# Reshaping a minibinder for a Sporichthya ATP-binding protein

The target was an ATP-binding protein from Sporichthya, possibly just one domain of it. The site centred on a strand carrying basic side chains, and the binder was a 76-residue minibinder. The structures were modelled, and every effect on binding is a prediction drawn from them, not a measurement.

Target sequence: MKPRRPAAPRSFVSPFDRPPEVAAEPEVYELGDRVSHDSYGIGTVYALENGAAVTVDFSSGDKRRFTLPCAKLCRL

Starting binder: GPPIETREDAINFFRSALEMMEKLGIDYVLGDAPYEELASAIKGNEEAIYYLKLYDETDDAEEHKAIARIILELLQ

Predicted structure:
Amino acid sequence: MKPRRPAAPRSFVSPFDRPPEVAAEPEVYELGDRVSHDSYGIGTVYALENGAAVTVDFSSGDKRRFTLPCAKLCRL
Amino acid sequence: GPPIETREDAINFFRSALEMMEKLGIDYVLGDAPYEELASAIKGNEEAIYYLKLYDETDDAEEHKAIARIILELLQ
Repeated sequence: MKPRRPAAPRSFVSPFDRPPEVAAEPEVYELGDRVSHDSYGIGTVYALENGAAVTVDFSSGDKRRFTLPCAKLCRL
Repeated sequence: GPPIETREDAINFFRSALEMMEKLGIDYVLGDAPYEELASAIKGNEEAIYYLKLYDETDDAEEHKAIARIILELLQ
């Protein structure tokens, strides 16, 4: 754990990959994955749309579809 | 997802979103890339951009439906 805020991400290019033109690193979701959303809390992946979207069934009982990439949503 | 480049693409986006929310009861949450693509596609319509930002900031499904209807009215 870093107790202090990072000053900046290091400029880094791996010799084995180049960053794609993506605003954020995409999560790879699978049906039944437990996920967390910054606002909606914890849920379970209910449906997938071939990398374009994910539908999550939240503990509140609400289903919400997120277009991807979605920085506020991550796998647990 | 499919690219959102034109005003008509943005109209189609929100029509599909409303259909899902109204008919399936699944909330339609924007990810980061679609927000930016939509904002670019409707550039020049300051009122529609205001409601797009409000859509992105709101986490209530009923408010999402109401805002989507307003955006469609503004774009059509």

In the starting model, binder strand residues D27 and V29 made backbone hydrogen bonds along the target's K63–R65 stretch. Binder M20 and Y28 lay against target R65, I26 reached target T55 and K63, P34 rested on target T67, and D59 met target Y40 and R64. Every substitution below was made in the binder.

## Round 1: V29A

Binder V29 sat in the pairing strand, its side chain against target R64 and F66 and its backbone bonded to R65. The predicted verdict on V29A was worse binding. The complex could no longer be placed with confidence, so the starting design stayed the running best. Alanine was probably too small to fill the space beside F66.

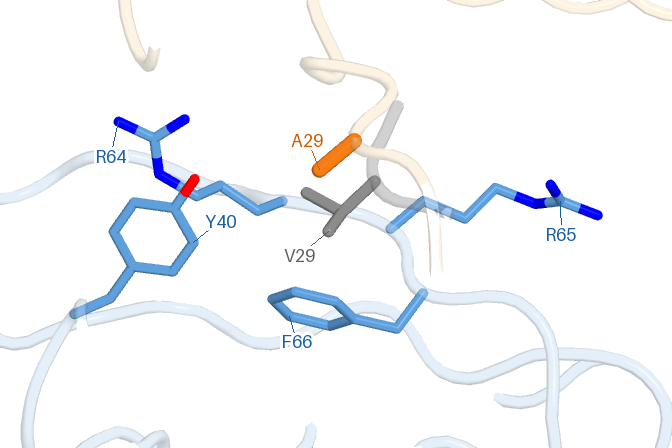
V29A beside target Y40, R64, R65 and F66, with the old side chain gray, the new one orange and target residues blue. Dashes in these pictures mark polar contacts in a single prediction; the discussion ignores those that don't recur across predictions.

## Round 2: A39K

A39, in the binder's second helix, had no lasting contact with the target. For complex formation, A39K brought a predicted gain and was carried forward. The lysine made no lasting contact either, and a hydrogen bond from binder G31 to target T67 disappeared, so the contacts did not explain the improvement.

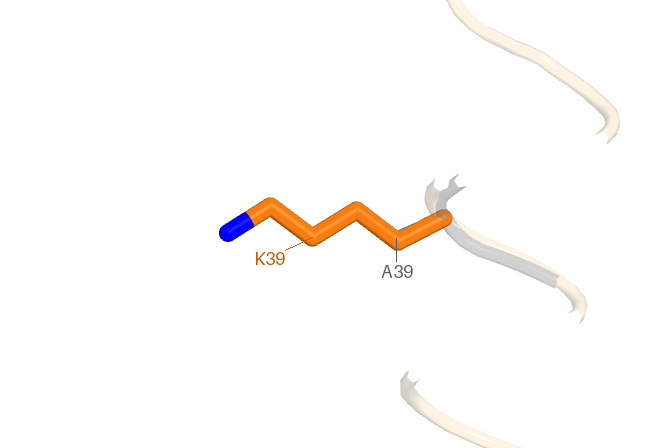
A39K, with the old binder overlaid on the new pose and no target residue close enough to draw.

## Round 3: V29E/P34T/A61I/I70R

Binder V29 lay against target R64 and F66, and P34 against target T67, while A61 and I70 in the fourth helix were out of contact. Introducing V29E/P34T/A61I/I70R greatly increased predicted affinity, and all four substitutions joined the running best.

E29 preserved valine's packing and backbone pairing, added salt bridges to target R64 and K2, and both touched and hydrogen-bonded to Y40. Glutamate plausibly suited this spot because its methylenes could cover nonpolar surface while its carboxylate reached polar partners. T34 hydrogen-bonded to target T67, which proline's side chain could not do. Binder G31 regained its bond to T67, and D32 bonded to the backbone of target P69 and A71, although binder I26 lost touch with R65 and D59 lost a hydrogen bond to Y40. I61 and R70 stayed out of contact, but no single substitution could be credited.

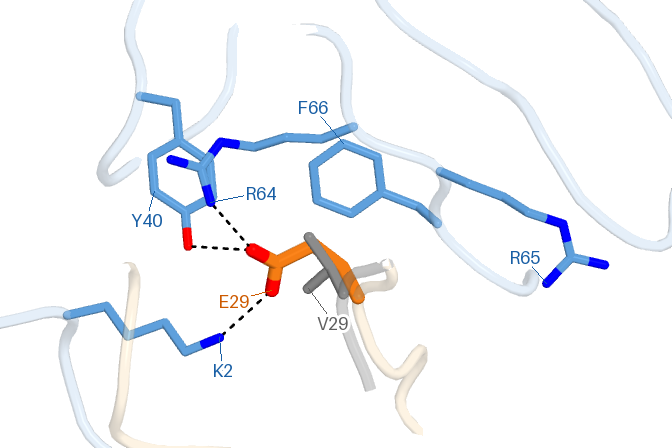
V29E with target K2, Y40, R64, R65 and F66.

## Round 4: D32P/E57K

Binder D32, in the second helix, formed a salt bridge with target R5 and hydrogen bonds to the backbone of P69 and A71. E57, in the third helix, only grazed the target's N-terminus. D32P/E57K appeared to compromise predicted binding severely and was dropped.

Neither new residue held a contact, the pose shifted, and binder E29 and A33 came away from target R64 and P69, respectively. Proline has neither an amide hydrogen nor a carboxylate, which could explain the release of the target loop, though the charge reversal at 57 may have contributed.

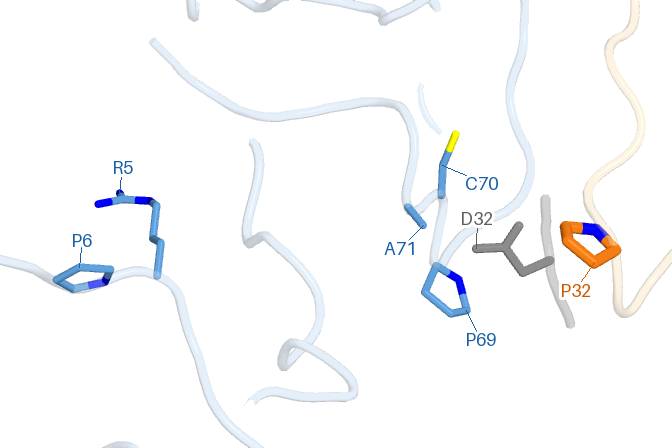
D32P with target R5, P6, P69, C70 and A71.

## Round 5: E29Y/L30M

Binder E29 engaged target K2, Y40 and R64–F66, and its strand neighbour L30 made a backbone hydrogen bond to target R5. Once E29Y/L30M was introduced, the modelled interaction weakened sharply, and the pair was discarded. No reliable pose emerged. Tyrosine removed the charge facing R64 and may have crowded the site, but its effect could not be separated from methionine's.

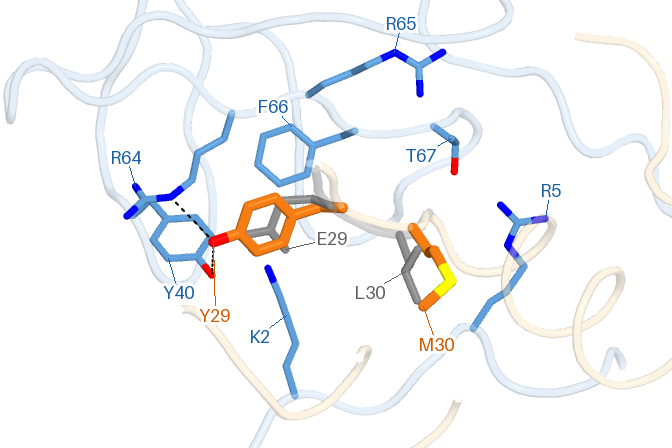
E29Y/L30M with target K2, R5, Y40, R64, R65, F66 and T67.

## Round 6: D60T

D60 lay in a binder loop, without any persistent target contact. Applied to the running best, D60T was predicted to favor binding and was kept. T60 did not engage the target either. An indirect effect on neighbouring D59 was conceivable, but the contacts offered no explanation.

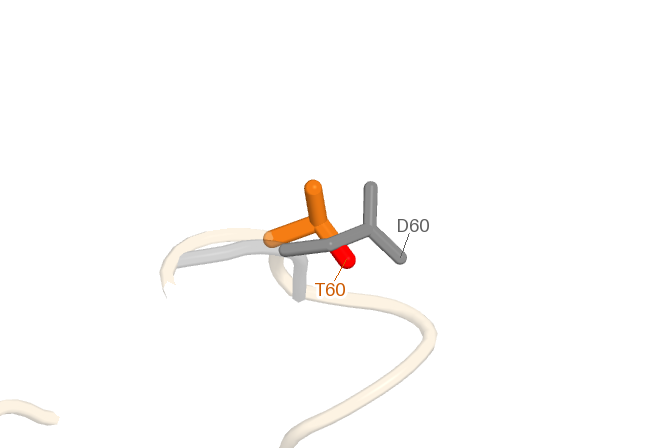
D60T, with no target residue near enough to draw.

## Round 7: E29V/T34P

Binder E29 bonded to target Y40 and R64, and T34 to target T67. E29V/T34P restored the starting residues, and the computed verdict was much worse binding, so the running best stood.

Packing and strand pairing survived, but those polar side-chain bonds vanished. Binder D32 and A33 also let go of the target's P69–A71 loop, while I26 picked up target T55. This supported a role for E29, T34 or both in the round 3 gain, without separating them.

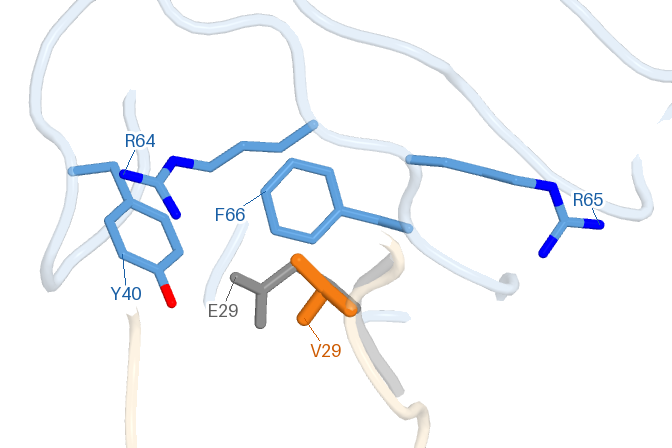
E29V with target Y40, R64, R65 and F66.

## Round 8: G1A/F13T/L30I/T34I

Binder G1 brushed target A52, F13 in the first helix and L30 in the strand brushed target T67, and T34 hydrogen-bonded to T67. The consequence of G1A/F13T/L30I/T34I was a large predicted loss in complex formation, and none was retained.

I34 only skimmed T67, and the other new residues had no stable contacts. Binder Y28 and G31 lost hydrogen bonds to target R65 and T67, and E29 lost its packing on R64, though I26 reached T55. Removing threonine's hydroxyl was one plausible cause among four simultaneous changes.

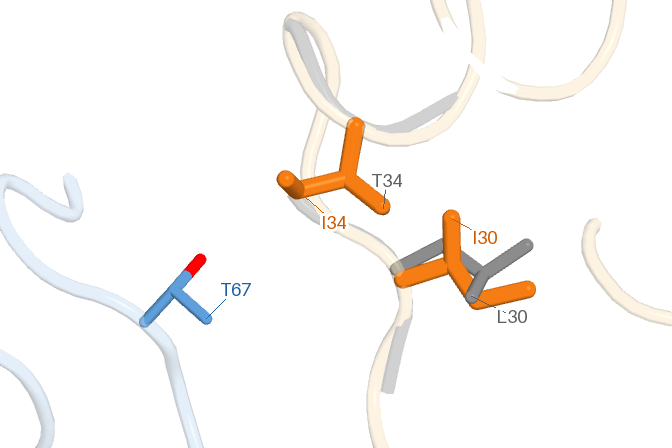
T34I and L30I near target T67, with the old binder overlaid on the new pose.

## Round 9: D59I

Binder loop residue D59 leaned on target Y40, with its backbone bonded to R64. Introducing D59I decreased predicted affinity, so aspartate stayed. Isoleucine kept both interactions, leaving the loss unexplained by contacts. A carboxylate may simply suit the surroundings of Y40 and R64 better than a hydrocarbon.

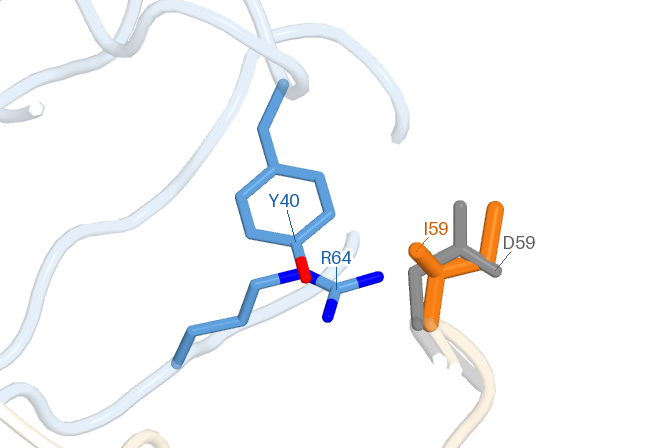
D59I with target Y40 and R64, the old binder overlaid on the new pose.

## Round 10: G1S

The binder's N-terminal G1 made only glancing contact with target A52. G1S appeared neutral in the prediction and was not adopted. Serine made no lasting contact, suggesting that the original touch mattered little.

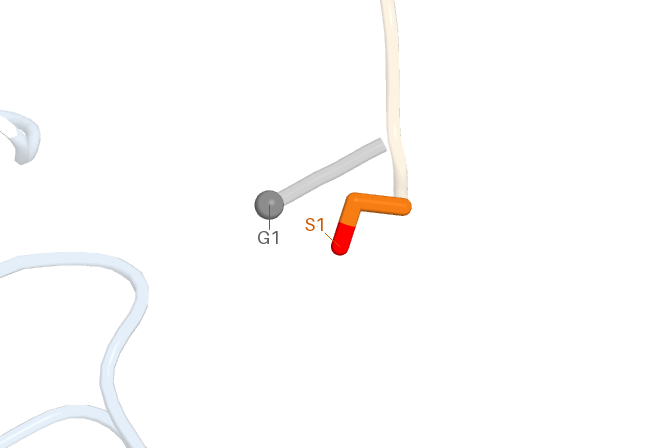
G1S, with the old binder overlaid on the new pose and no target residue within drawing range.

## Round 11: I26Y

I26, in the loop before the binder's strand, nestled against target K63 and R64. With I26Y introduced, the predicted interaction weakened greatly, and isoleucine was retained.

Tyrosine touched target T55 and K63 but left R64. New contacts from binder E29, E57 and T58 to target K2 did not compensate. The larger ring probably fitted poorly where a compact aliphatic side chain had lain against the start of the target strand.

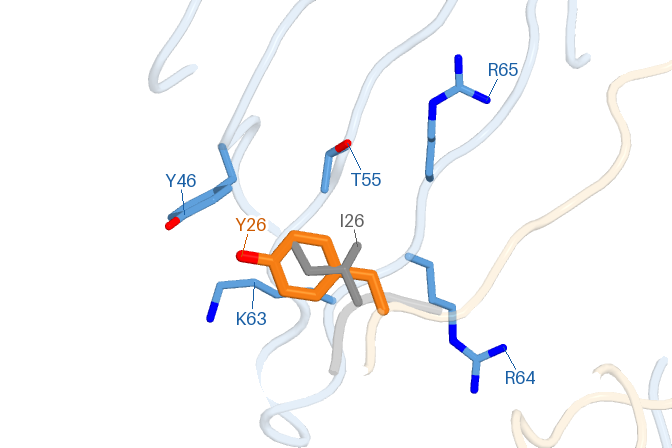
I26Y with target Y46, T55, K63, R64 and R65.

## Round 12: I26R/E29L

Binder I26 contacted target K63 and R64, while E29 bridged to R64 and bonded to Y40. Applied to the running best, I26R/E29L strongly disfavored modelled binding and was rejected. The binder had no dependable pose. Adding a positive charge and removing a negative one beside a basic strand could each have hurt.

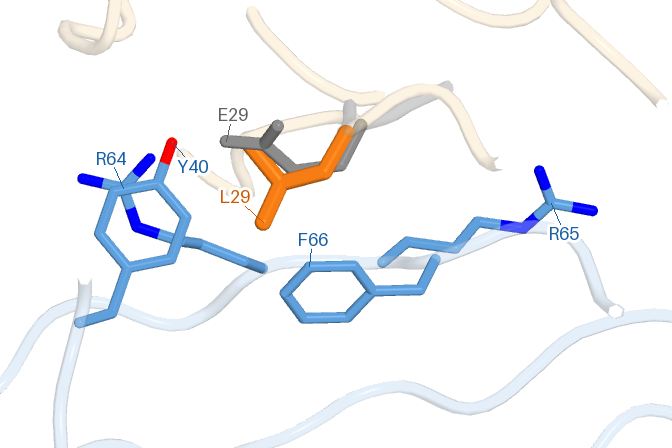
E29L with target Y40, R64, R65 and F66, the variant overlaid on the earlier design's pose.

## Round 13: F13V/S16E

In the binder's first helix, F13 grazed target T67 and S16 had no regular partner. The predicted verdict on F13V/S16E was improved binding, making this the running best.

E16 formed a salt bridge with target R65. V13 made no lasting contact, but binder Y28 now rested on target T67. Charge pairing was a likely benefit, and the smaller valine may have made room for Y28; neither was tested alone.

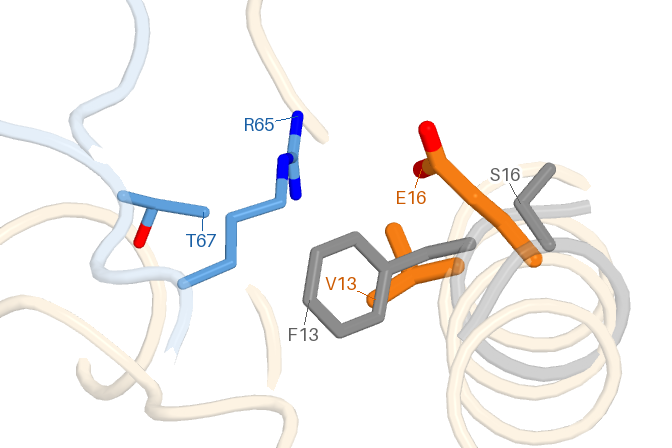
S16E and F13V with target R65 and T67.

## Round 14: D32L/D59L

Binder D32 bonded to the backbone of target P69 and A71 and touched C70. D59 now hydrogen-bonded to target Y40 alongside its earlier contacts. D32L/D59L produced a large predicted loss in complex formation and was set aside.

L32 kept only the backbone bond to P69, and L59 lost the hydrogen bond to Y40, while binder T34 gained packing on target T67. Both aspartates seemed to supply polar bonds that leucine could not, though their shares were unresolved.

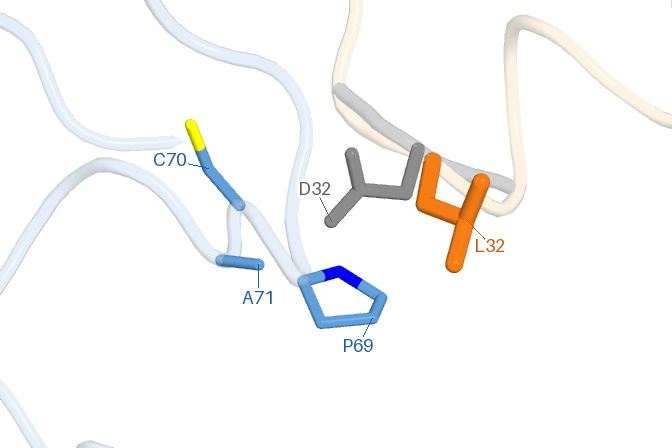
D32L with target P69, C70 and A71.

## Round 15: Y28Q

Y28, in the binder's strand, hydrogen-bonded to target R65 and lay against R65 and T67. Introducing Y28Q left predicted affinity about unchanged, and the running best kept tyrosine. Glutamine preserved the R65 interactions but not the T67 contact, suggesting that the aromatic ring was dispensable.

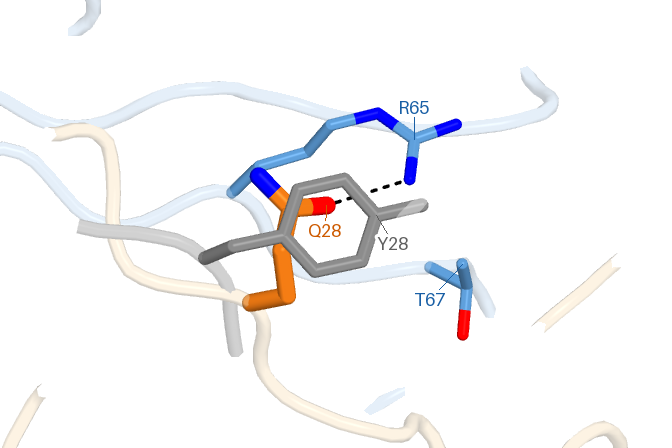
Y28Q with target R65 and T67.

## Round 16: D27A/D32L

Binder D27 paired with the backbone of target K63 and R65 and formed a salt bridge with R64, while D32 held the target's P69–A71 loop. D27A/D32L appeared to compromise predicted binding badly and was not kept.

A27 retained the pairing and packing but lost the salt bridge, and L32 merely brushed P69. Binder T34 again gained packing on T67. Either lost carboxylate could have been responsible.

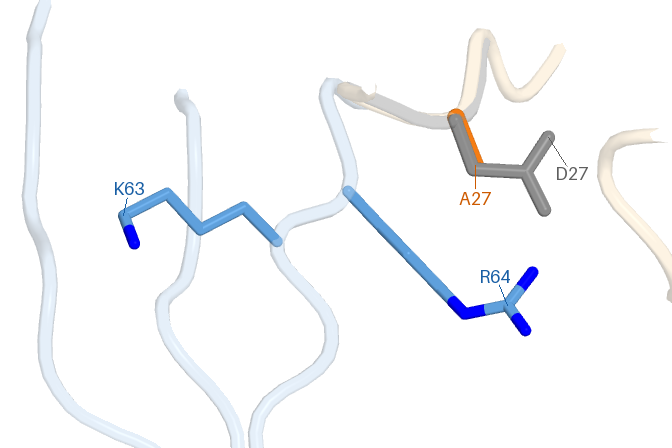
D27A with target K63 and R64.

## What the target favors

The best design came from round 13 and carried F13V/S16E/V29E/P34T/A39K/D60T/A61I/I70R. It was predicted to bind far better than the start, with a confidently modelled interface.

Final binder: GPPIETREDAINVFREALEMMEKLGIDYELGDATYEELKSAIKGNEEAIYYLKLYDETDTIEEHKAIARRILELLQ

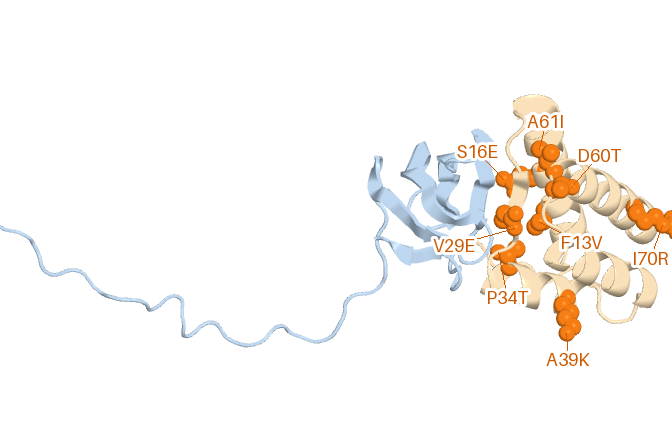
The final complex, with the target pale blue, the binder pale orange and side chains that differ from the start as orange spheres.

The predictions favored a binder strand paired with target K63–T67 and surrounded by acidic side chains: binder D27 and E29 toward target R64, E16 toward R65, and E29 and D59 toward Y40. They also favored binder D32 at the target's P69–A71 loop, a hydroxyl at binder 34 for target T67, and compact isoleucine at binder 26. Beside target R65, binder 28 accepted either tyrosine or glutamine, while M20 supplied packing that was never tested.

The models argued against alanine at binder 29, tyrosine at 26 and isoleucine at 59. More broadly, they disfavored trading the interface carboxylates for nonpolar side chains, even when backbone pairing survived, although most of that evidence came from combined substitutions.